Editing a nanobody against a DUF3293 domain-containing protein

The target, a DUF3293 domain-containing protein from Pseudomonadota: MTLKVGLFSSALANLHKTFHVECSVFTTAFNPFSCVVDDDINIARQALLKQDLLEQGLIFIEGIGRHPSGNWPGEPSLLVLGVPLKAAKNLGTRYEQNAVIWNGLDAVPQLMLLR

The starting nanobody, numbered sequentially along its chain: DVQLVESGGGLVQAGGSLRLSCAASGFTFSDHIMYWGRQAPGKGREWVSGIGLKPGVTAYASSVKGRFTISRDNAKNTLYLQMNNLKPEDTALYYCVKNRVTPDSPRLGGRDAYYWGQGTQVTVSS

All structures and effects on binding here are computed rather than measured.

The first design puts leucine in place of the binder's Tyr35, phenylalanine in place of Leu108 and serine in place of Gly109. Together they are predicted to enhance affinity. In CDR1, Leu35 still rests against target Ile41 and Ala44 but loses the tyrosine's packing and hydrogen bond with target Arg45. The two CDR3 positions only graze the target, before and after. These contacts do not explain the gain, and all three edits carry forward.

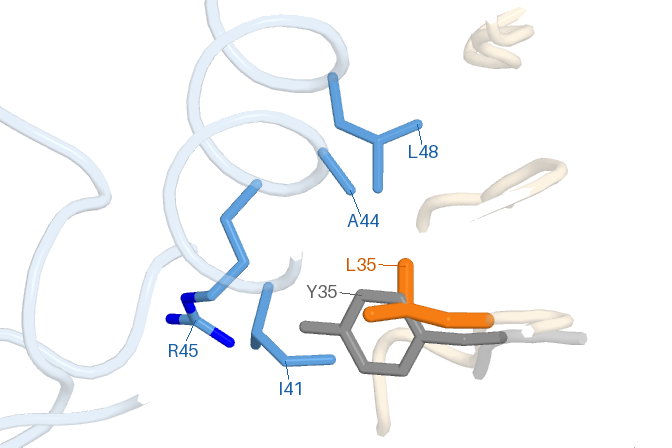
Leucine in place of Tyr35, with the old side chain gray, the new one orange and target Ile41, Ala44, Arg45 and Leu48 blue. The close-ups each come from a single predicted structure, whose polar contacts are dashed; the text counts only contacts that most of the models share.

Next come valine in place of Leu35, tyrosine in place of Thr102 and tryptophan in place of Tyr114. The computed consequence is a large loss of binding. No reliable complex emerges, so the cause is uncertain. Tyr114 in CDR3 has a hydrogen bond to target Asp38 and packing on Ile41 to lose, and tryptophan may fit that site poorly.

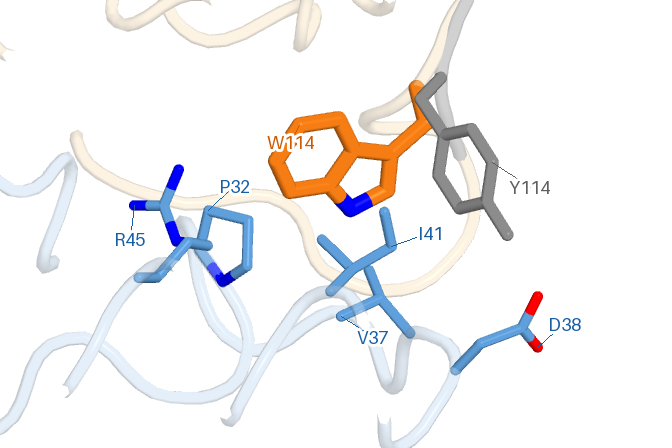
Tryptophan in place of Tyr114, overlaid on the earlier pose, near target Val37, Asp38 and Ile41.

For tryptophan in place of Asn99, serine in place of Thr102 and tyrosine in place of Ala113, all in CDR3, predicted binding is much lower. Trp99 keeps contact with target Pro32 and reaches Val37, but loses the hydrogen bond to Glu96. Binder Tyr113 now lies against target Cys35, which binder Val101 leaves. The two large rings may crowd the loop.

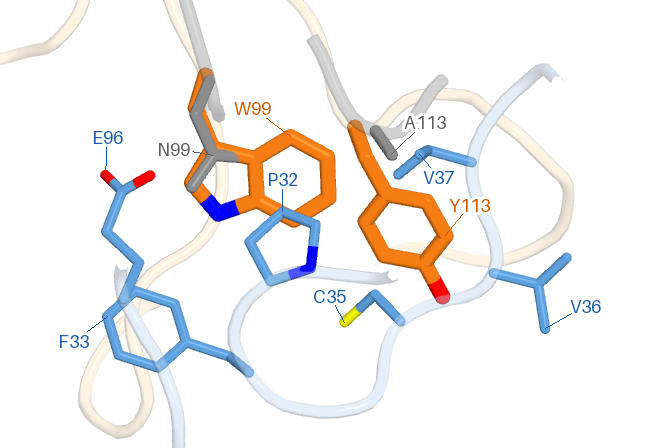
Tryptophan in place of Asn99 and tyrosine in place of Ala113, with target Pro32, Cys35, Val37 and Glu96.

The binder takes leucine in place of Lys54, in CDR2. Modelled binding improves. Both side chains lie against target Arg94, but lysine brings one positive charge close to another. Leucine probably helps by keeping the contact without the repulsion. The edit is kept.

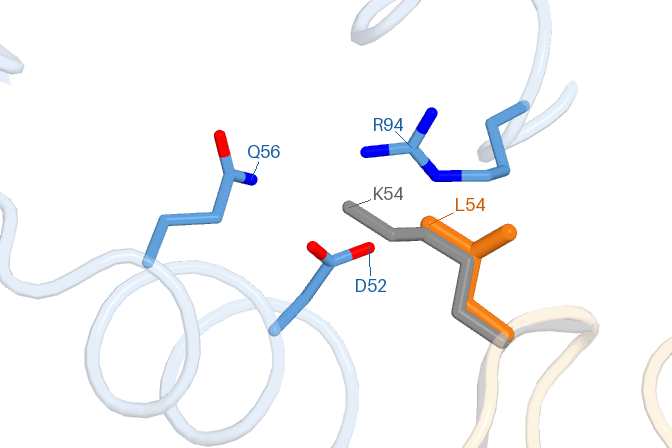
Leucine in place of Lys54, with target Asp52, Gln56 and Arg94.

With leucine in place of Gly110 and aspartate in place of Tyr114, binding is expected to be far weaker than for the running best. The binder cannot be placed with confidence. Aspartate removes a ring that covers target Val37 and Ile41 and may repel nearby Asp38, while leucine adds bulk where glycine skims the target. Either could be responsible.

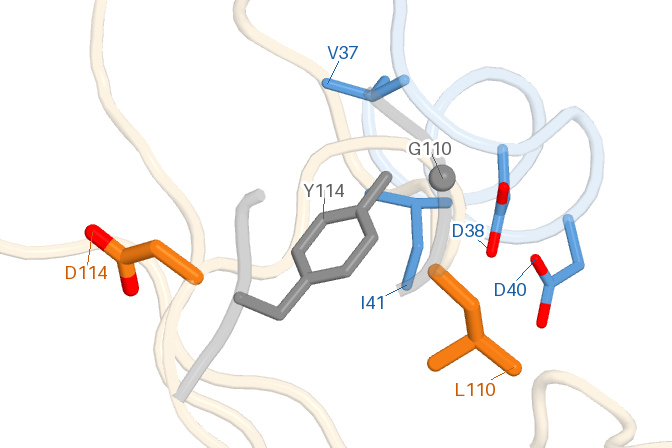
Aspartate in place of Tyr114 and leucine in place of Gly110, overlaid on the earlier pose, near target Val37, Asp38 and Ile41.

The result for glycine in place of Ala59, phenylalanine in place of Val101 and tyrosine in place of Phe108 is much poorer predicted binding, with no dependable structure. In the running best, Ala59 meets target Ala47 and Leu48, and Val101 meets target Phe33 and Cys35. Emptying the first site or overfilling the second could explain the loss.

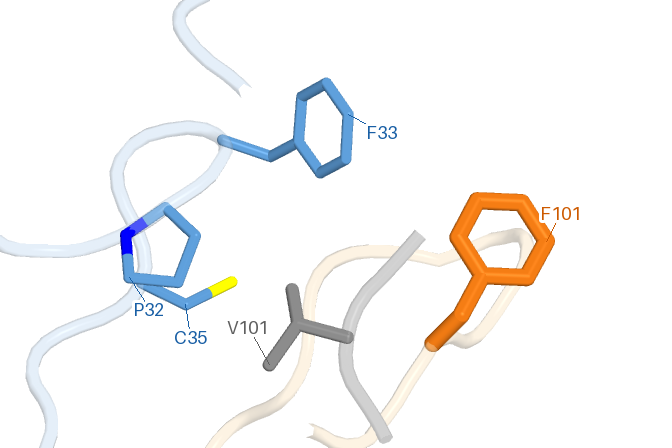
Phenylalanine in place of Val101, overlaid on the earlier pose, near target Pro32, Phe33 and Cys35.

The design with glutamate in place of Pro103 and serine in place of Gly110 is predicted to reduce affinity. Glu103 still touches target Phe33 and makes a backbone hydrogen bond to Arg115, but lacks proline's packing against that arginine. Ser110 brushes only target Val36, where glycine also skims Val37 and Asp38. Both edits may disturb the shape of CDR3.

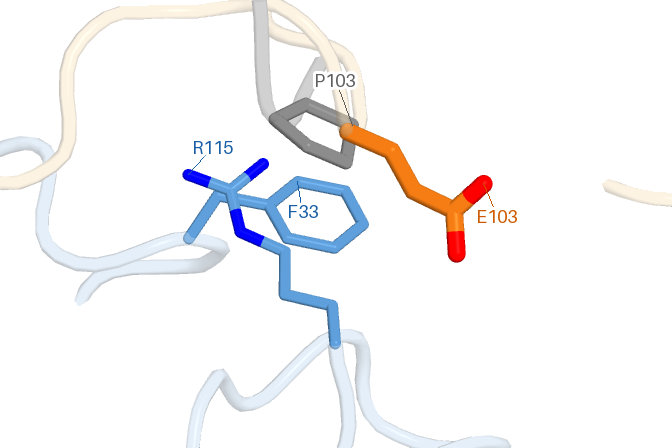
Glutamate in place of Pro103, with target Phe33 and Arg115.

Arginine in place of His32, glutamate in place of Leu53 and valine in place of Tyr114 bring a large computed loss in complex formation. The binding pose is unresolved. Valine may be too short to replace tyrosine against target Val37 and Ile41, though the new charges near target Glu96 and Arg94 could also matter.

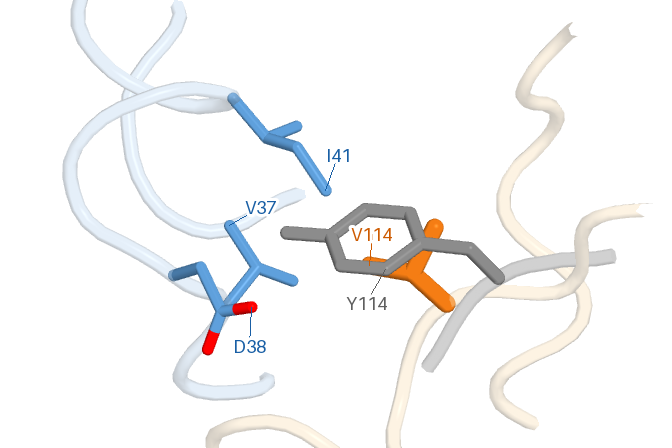
Valine in place of Tyr114, with target Val37, Asp38 and Ile41.

For aspartate in place of Gly50, in CDR2, modelled binding is far lower, and no convincing complex forms. Glycine only grazes target Leu48, but it probably matters for the room it leaves. Aspartate would push both bulk and charge toward a nonpolar patch of helix.

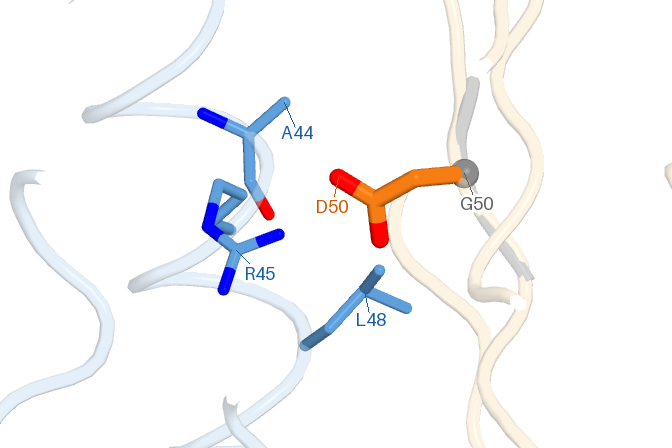
Aspartate in place of Gly50, overlaid on the earlier pose, near target Ala44, Arg45 and Leu48.

The binder receives glycine in place of Ile33, alanine in place of Pro103 and lysine in place of Asp104. Predicted binding is severely impaired, and the pose is uncertain. The first two edits trim side chains that contact the target, Ile33 at Tyr95 and Pro103 at Phe33 and Arg115, which is a plausible cause. Asp104 has no steady partner on the target, but its charge reversal could contribute.

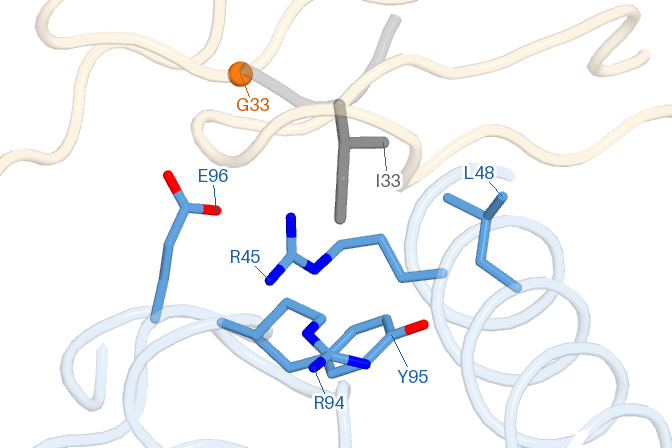
Glycine in place of Ile33, with target Leu48, Arg94, Tyr95 and Glu96.

With tyrosine back in place of Leu35 and leucine in place of Asn99, computed binding is stronger than for the running best. Tyr35 recovers its packing and hydrogen bond with target Arg45. Leu99 gives up the bond to target Glu96 but lies against Ile41 and Arg45 as well as Pro32. Elsewhere, binder Tyr114 gains a hydrogen bond to target Asp38, binder Arg45 loses a salt bridge to target Asp40, and binder Leu53 leaves target Arg94. Fuller packing along the helix may outweigh the losses, though neither edit can be credited alone. Both are kept.

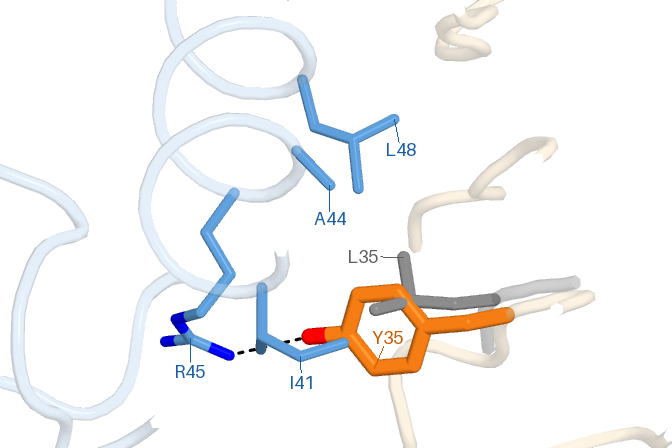
Tyrosine in place of Leu35, with target Ile41, Ala44, Arg45 and Leu48.

The net result of leucine in place of Ile33, threonine in place of Gly56 and alanine in place of Thr58 is poorer predicted binding. Positions 33 and 58 keep their partners, Thr56 adds a hydrogen bond to target Glu55, and binder Val57 reaches target Gln51. Binder Leu54, however, loses target Arg94, which may cost more than the new contacts supply.

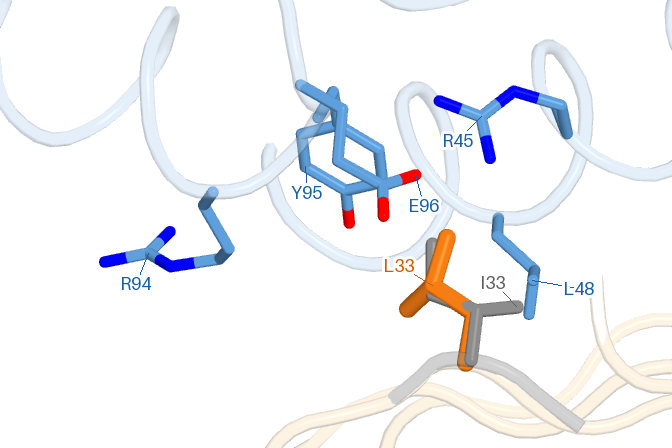
Leucine in place of Ile33, with target Leu48, Arg94 and Tyr95.

Valine in place of Ile51, in CDR2, is predicted to leave affinity about the same. Either residue only brushes target Leu48, so the lost carbon seems to matter little. The running best keeps isoleucine.

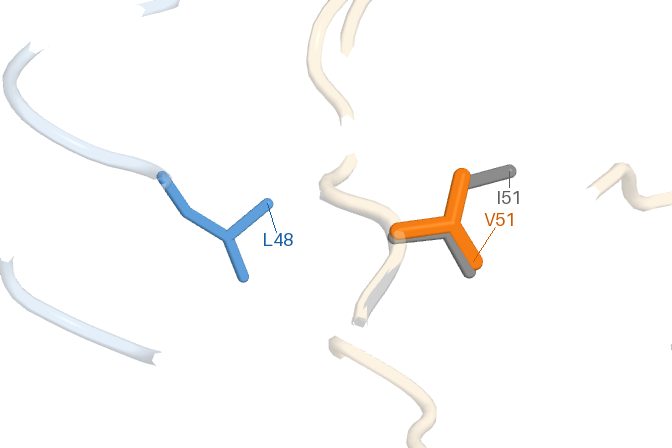
Valine in place of Ile51, beside target Leu48.

Proline in place of Arg107, in CDR3, makes little computed difference to binding. Faint contacts with target Ser34 and Cys35 disappear, and binder Leu53 returns to target Arg94. The position appears peripheral, and the edit is not kept.

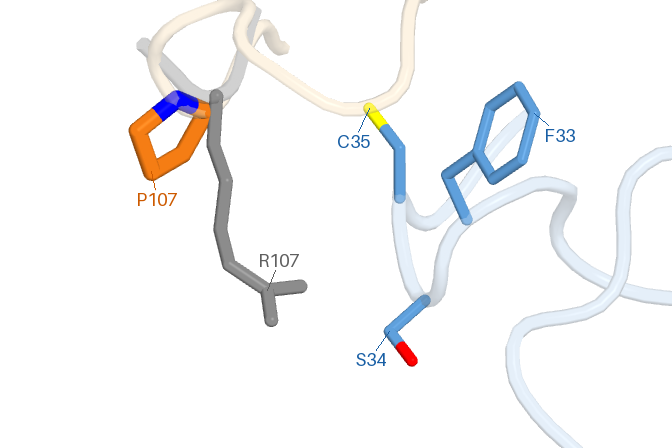
Proline in place of Arg107, with target Phe33, Ser34 and Cys35.

For tyrosine in place of Leu99, expected binding is far lower. Tyr99 stays against target Pro32 and hydrogen bonds to its backbone, but loses leucine's packing on target Ile41 and Arg45. Binder Tyr114 also loses its bond to target Asp38, although binder Leu53 regains target Arg94. As with tryptophan earlier, a large rigid ring seems to fit this site poorly.

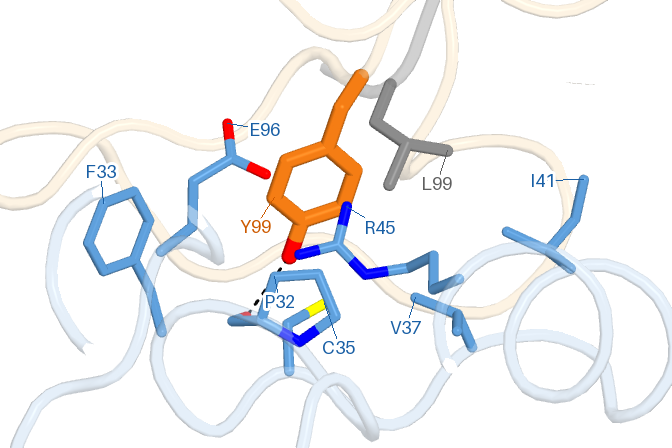
Tyrosine in place of Leu99, with target Pro32, Ile41, Arg45 and Glu96.

The best design overall has leucine in place of both Lys54 and Asn99, phenylalanine in place of Leu108 and serine in place of Gly109, with Tyr35 restored. It is predicted to bind far better than the start, through a confidently modelled interface.

Its sequence: DVQLVESGGGLVQAGGSLRLSCAASGFTFSDHIMYWGRQAPGKGREWVSGIGLLPGVTAYASSVKGRFTISRDNAKNTLYLQMNNLKPEDTALYYCVKLRVTPDSPRFSGRDAYYWGQGTQVTVSS

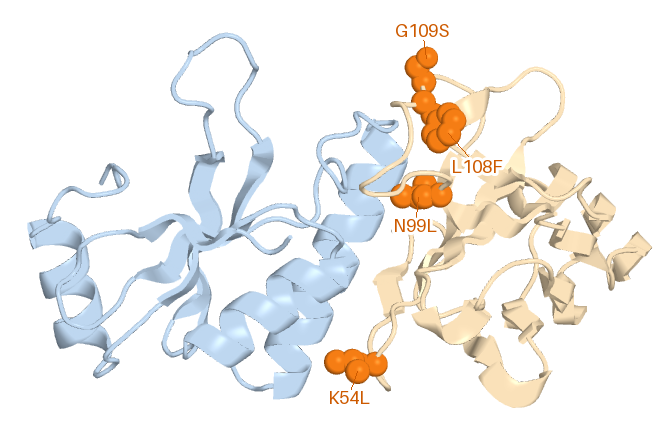
The final complex, with the target pale blue, the binder pale orange and the side chains that differ from the start as orange spheres.

The predictions favor a binder that fits closely along the target helix around Ile41, Ala44 and Leu48, using Tyr35, Trp47, Val57, Ala59 and Leu99. Position 99 suits a medium aliphatic side chain, and position 54 an uncharged one against target Arg94. Tyrosine at 35 adds a hydrogen bond, though leucine is tolerated. Binder Ile33 covers target Tyr95. On the target's loops, compact binder Val101 and Pro103 meet the stretch from Pro32 to Cys35, while binder Tyr114 and Arg45 offer a hydrogen bond and a salt bridge to target Asp38.

The predictions disfavor aspartate in place of Gly50, a large aromatic ring at 99 and a positive charge at 54. They also lean toward keeping Ile33, Ala59, Val101, Pro103, Gly110 and Tyr114, although that evidence comes only from combined edits.